Scientist: How does a small binder grip helices that display greasy side chains beside polar and acidic ones? That is the problem posed by our target, a DUF1843 domain-containing protein from Fuscovulum blasticum.

The target sequence: METARTSTETLYAPAERGCGMIPSKYREAHQDAGYALGKAQGYMTALYTLVMLGKAVDHSHPDGNAIATLCNAIEGELEAMGKKLDEAWNAVSEATDQEKAA

The starting minibinder: SKTIEKLIVRIGAEEKMNLAFPLRSVIDIVEEYNVKSIDLIVQEKAVTDRKKKLIYIFYDHLLKNYPDIKVVLVFVN

Predicted complex (target, then binder):
Amino acid sequence: METARTSTETLYAPAERGCGMIPSKYREAHQDAGYALGKAQGYMTALYTLVMLGKAVDHSHPDGNAIATLCNAIEGELEAMGKKLDEAWNAVSEATDQEKAA
Amino acid sequence: SKTIEKLIVRIGAEEKMNLAFPLRSVIDIVEEYNVKSIDLIVQEKAVTDRKKKLIYIFYDHLLKNYPDIKVVLVFVN
């Protein structure tokens, strides 16, 4: 008596739990916004470095003072945007957890 | 004759401090005077993570461009 066992199964691994509860379109948009913000912050680091170390900006001149002030202000706004992105993610995650517990 | 044995730089008295002004002043000083040592004293709670990155960029700039200066970077609470 001969028994043939041929079994080839494609195992589907489910998406990581928790992260799969948040809508994928929201997650993708949030990641895209974070990526864009990270690029803007990288450009600001380079600009701030040029203002900080470069010779083209004369900080004793009103124009140089204004450039340095503007640079610091924009850096602050980008930092605030990052905090808002984190808050948005946390709010969605919290709402998802509350729905799970119901 | 215009030698500064130690330049002490205190950073971070206000959370919205503009780093460009004090750090550029350090560059002007090291180019005008013979500076032997620099202490960069940073109040850690007064600077954001991104401003810490800028401070490290500045620290690295001093090490690379003024290798004869003894530079110490310290974060304090």

Colleague: It has to cover nonpolar surface without stranding polar groups. All effects on binding discussed here, like the structures, are predicted by a model and not measured experimentally.

Scientist: Each round mutates the best binder so far, the parent sequence. What does I27T do, at a first-helix position with no steady target contact?

Colleague: Predicted binding is weaker, with no reliable placement on the target, so the parent sequence stands. Contacts don't explain this, though threonine may destabilize the helix.

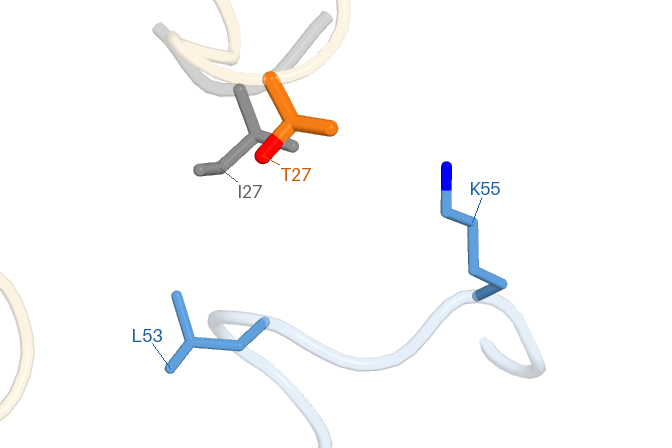
I27T near target L53 and K55, with the old side chain gray, the new one orange and target residues blue. In every panel, a dashed line is a polar contact in that particular model; the text counts only contacts that most of the models share.

Scientist: And N18S? This loop asparagine hydrogen-bonds to target Y48 and the A68 backbone, and rests against N72.

Colleague: It ranks lower and is dropped. The docking is uncertain, perhaps because serine is too short to bridge those partners.

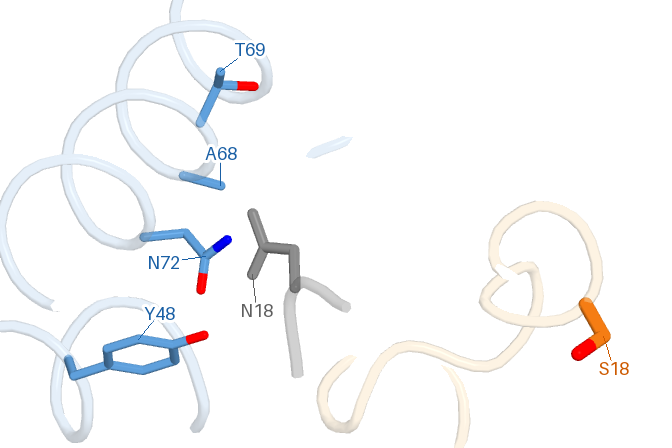
N18S beside target Y48, A68 and N72.

Scientist: What about A20M with I27M, both in the first helix? A20 only grazes the target around Y48, V51 and M52, and I27 has no regular partner.

Colleague: Predicted affinity is higher, making this the parent sequence. M20 nestles against target Y48, V51, M52, A68 and C71, its backbone hydrogen-bonding to Y48, while M27 reaches L53. The added burial plausibly outweighs hydrogen bonds lost from binder K16 and N18, though neither methionine can be credited alone.

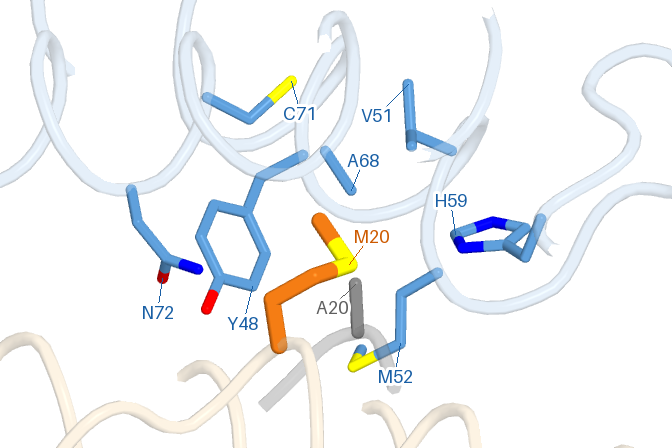
A20M among target Y48, V51, M52, A68 and C71.

Scientist: In the second helix, K51 now forms a salt bridge with target E79. How does K51S fare?

Colleague: It is strongly disfavored by the calculation, so lysine stays. No convincing complex emerges, suggesting that this acidic patch needs a positive partner.

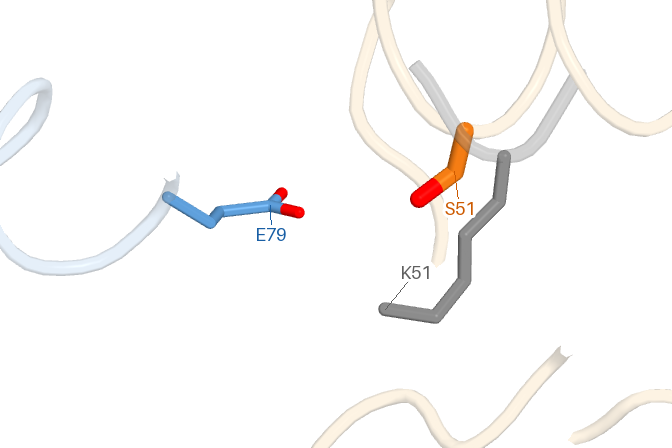
K51S opposite target E79.

Scientist: Take R50Y with K51R. Alongside the bridge from K51 to target E79, R50 pairs with E75 and hydrogen-bonds to T45 and the Q41 backbone.

Colleague: Predicted binding is stronger, and both are kept. Y50 lies against target Q41, E75, L78 and E79, hydrogen-bonding to E75, while R51 takes over the E75 salt bridge. Binder M20 and A46 gain backbone hydrogen bonds to target N72 and K83, respectively, although M27 leaves L53. The pair seems to add packing while preserving charge pairing.

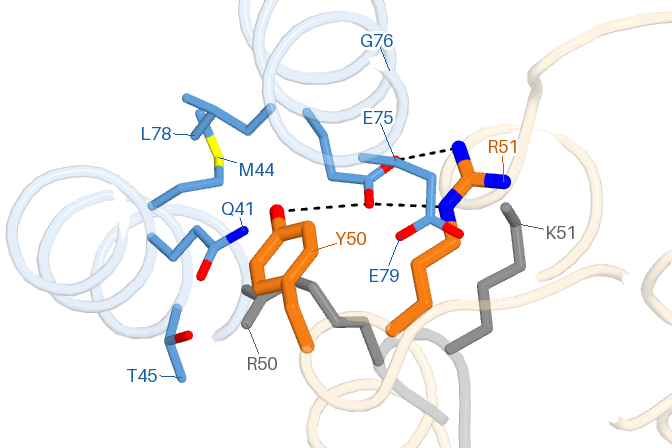
R50Y and K51R with target Q41, E75, L78 and E79.

Scientist: What of M20F with L54Y? M20 touches target Y48, M52, C71, N72 and E75, and second-helix L54 meets T45, Y48 and E75.

Colleague: Predicted affinity is far lower, so neither is retained. The binder has no dependable placement; rigid rings may overcrowd one or both sites.

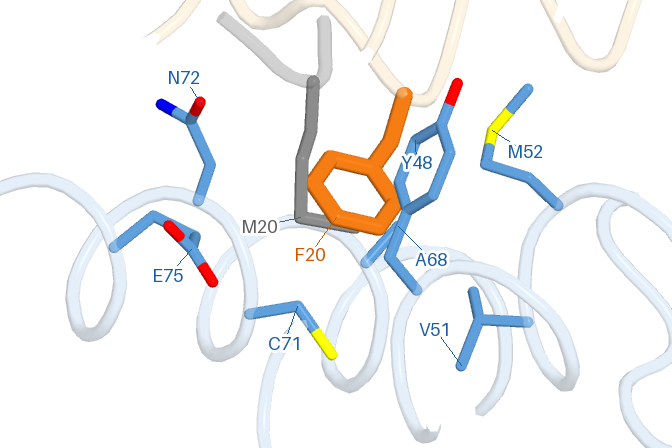
M20F amid target Y48, M52, C71 and N72.

Scientist: Suppose we take Y50L with R51L, replacing the residues that bond to target E75 and lean on E79.

Colleague: That ranks far lower and is discarded, with the docking unresolved. Leucines can supply neither the hydrogen bond nor the salt bridge, which probably matters beside glutamates.

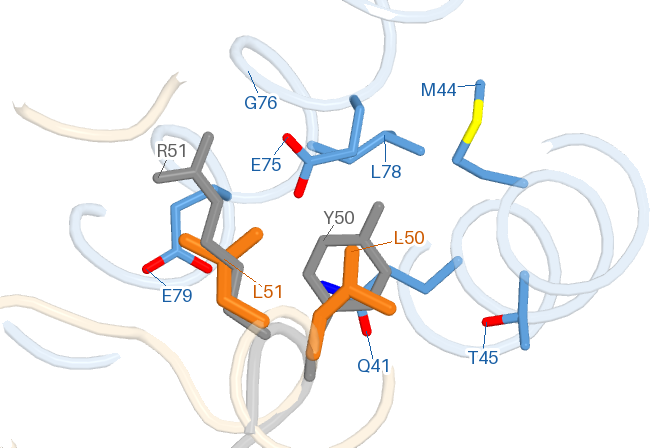
Y50L and R51L facing target Q41, E75 and E79.

Scientist: And F21V with I57E? First-helix F21 covers target A68, T69 and N72, while second-helix I57 touches Y48.

Colleague: The pair is expected to reduce affinity sharply and is dropped. No trustworthy arrangement appears. Putting a charge against Y48 could be costly, but valine's poor fit in helices might also contribute.

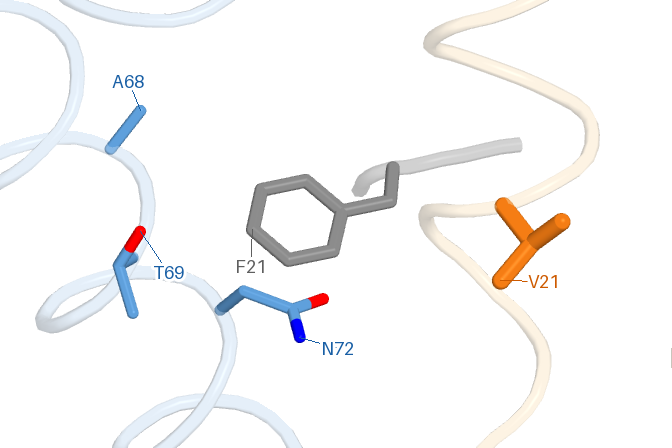
F21V beside target A68, T69 and N72.

Scientist: How about L23M with R24E in the first helix? L23 contacts target Y48, and R24 touches H59 and hydrogen-bonds to the M52 backbone.

Colleague: Predicted binding is much weaker, with no settled geometry, and the parent sequence stays. Glutamate cannot donate a hydrogen bond to a backbone carbonyl, a possible cause, though the methionine's share is unknown.

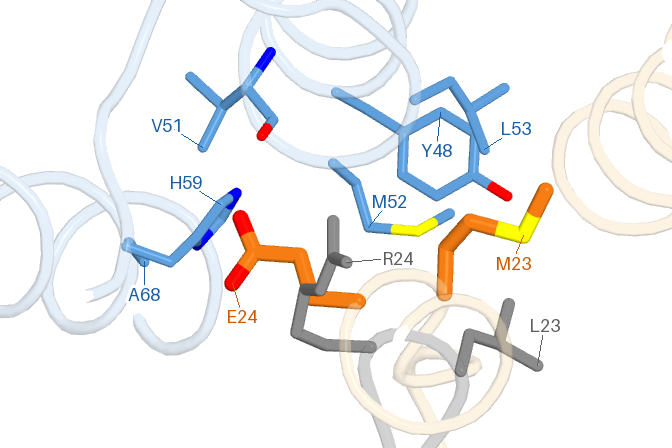
R24E and L23M near target Y48, M52 and H59.

Scientist: What happens with F21S and L23A, trimming the ring over target A68, T69 and N72 and the leucine on Y48?

Colleague: They are disfavored and set aside. S21 hydrogen-bonds to target N72 through side chain and backbone, and A23 still touches Y48. Despite some gains elsewhere, binder Y50 and A46 lose their hydrogen bonds. The new contacts may not repay the lost nonpolar bulk.

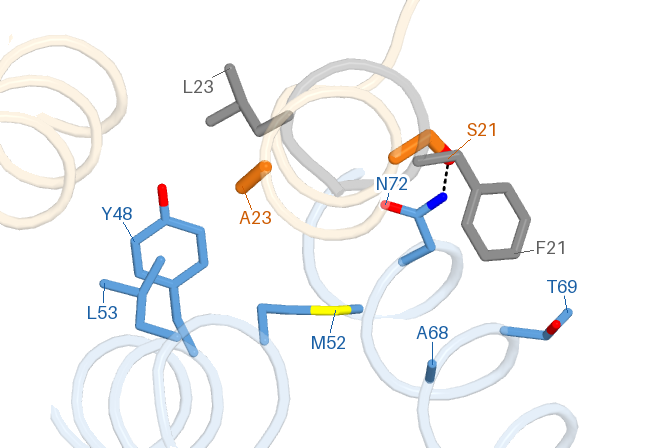
F21S and L23A with target Y48, A68 and N72.

Scientist: Consider R24Q with L54F. R24 holds the target's M52 backbone and H59, while L54 sits against T45, Y48 and E75.

Colleague: This ranks far lower, cannot be placed reliably, and is rejected. As with tyrosine, a ring at 54 may be too bulky, but losing arginine's reach is another candidate.

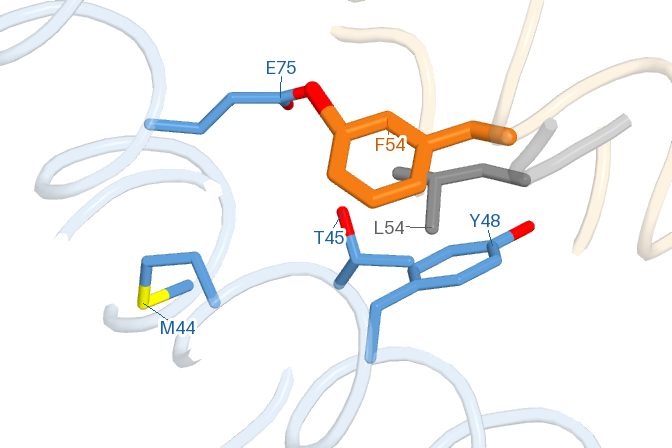
L54F against target M44, T45, Y48 and E75.

Scientist: Loop residue A46 hydrogen-bonds through its backbone to target K83. What does A46D do?

Colleague: Predicted affinity is much lower, so alanine remains. The backbone bond persists, no salt bridge to K83 forms, and binder Y50 loses its hydrogen bond to E75. These small contact changes don't fully explain so large a drop.

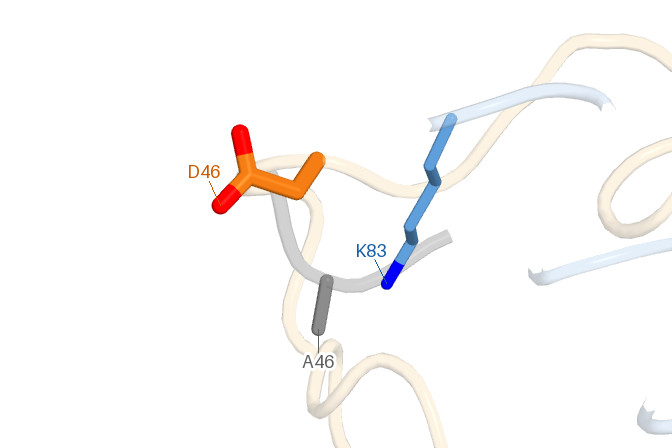
A46D beside target K83.

Scientist: And L23I alone, where leucine rests on target Y48?

Colleague: It is expected to enhance affinity and joins the parent sequence. I23 still touches Y48. Binder M27 regains target L53, H61 hydrogen-bonds to the L53 backbone, and R51 adds a bridge to E79, while M20 loses C71 and its bond to N72. The different branching may subtly reseat the helices.

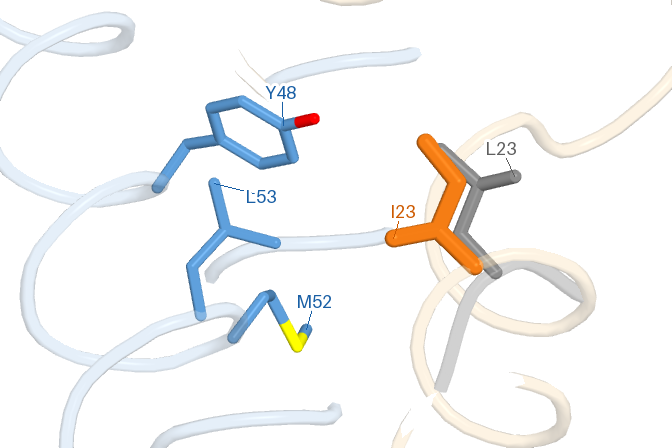
L23I near target Y48, M52 and L53.

Scientist: M27 and F58, one from each helix, both touch target L53. What about M27L with F58I?

Colleague: Predicted binding is far weaker, and both are discarded. The complex is poorly defined; these branched replacements may fail to reach around L53.

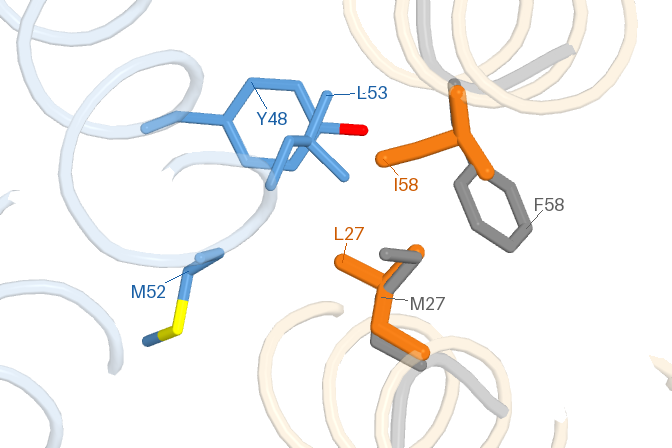
M27L and F58I with target Y48, M52 and L53.

Scientist: What follows from F21I with T48S? F21 now touches just target N72, while the binder's loop T48 hydrogen-bonds to E79 and contacts K83.

Colleague: The pair is favored by the calculation and carried forward. I21 stays against N72 and adds a backbone hydrogen bond to it, and S48 keeps the E79 bond. Binder M20 gains target M44 and recovers C71 and its N72 bond, though R51 loses its E79 bridge. Smaller side chains may allow closer seating, but their contributions are inseparable.

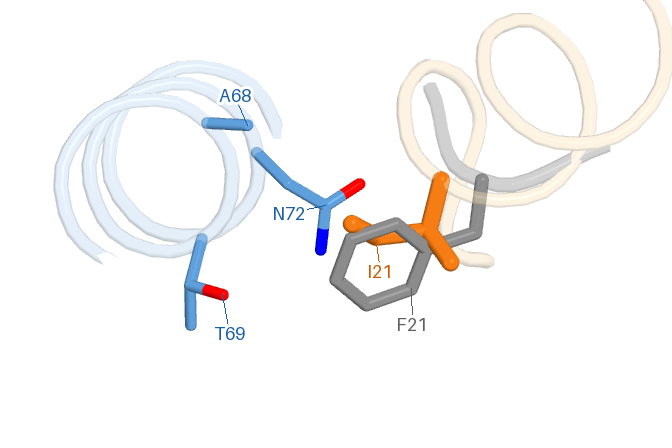
F21I next to target A68, T69 and N72.

Scientist: K64, in the second helix, has no lasting target contact. Does K64E matter?

Colleague: It ranks far lower and is not kept. E64 finds no steady partner either, yet the binder shifts, breaking hydrogen bonds from I21 to target N72 and from Y50 to E75. Local contacts offer no explanation; longer-range electrostatics might.

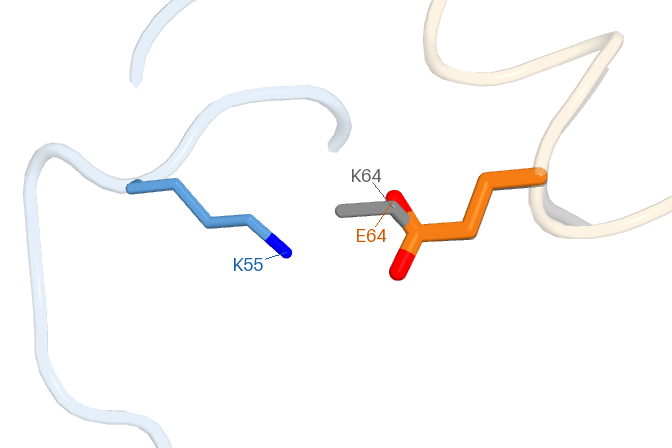
K64E with target K55.

Scientist: Which design comes out best overall?

Colleague: The one carrying A20M, F21I, L23I, I27M, T48S, R50Y and K51R. It ranks far higher than the start, and its interface is confidently predicted.

Its sequence: SKTIEKLIVRIGAEEKMNLMIPIRSVMDIVEEYNVKSIDLIVQEKAVSDYRKKLIYIFYDHLLKNYPDIKVVLVFVN

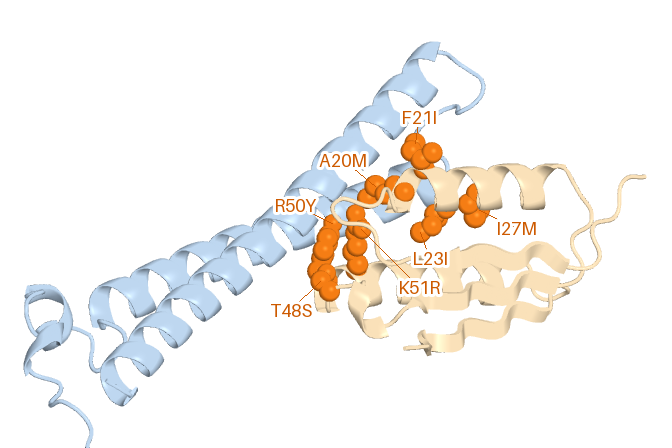
The final complex, with the target pale blue, the binder pale orange and side chains differing from the start as orange spheres.

Scientist: So what does this target want from a binder?

Colleague: The predictions favor fitted nonpolar side chains: flexible methionine at binder position 20 among target M44, Y48, M52 and C71; aliphatic I23, L54 and I57 around target Y48; I21 against N72; and M27 and F58 on L53. For the polar groups, they favor binder R24 reaching the M52 backbone, a small hydroxyl at 48 for E79, and Y50 with a positive residue at 51 for E75 and E79.

They disfavor shortening binder N18, threonine at 27, removing the charge at 51, and acids at 46 or 64. With less certainty, because those mutations come in pairs, they also argue against rings at 20 or 54 and acids at 24 or 57.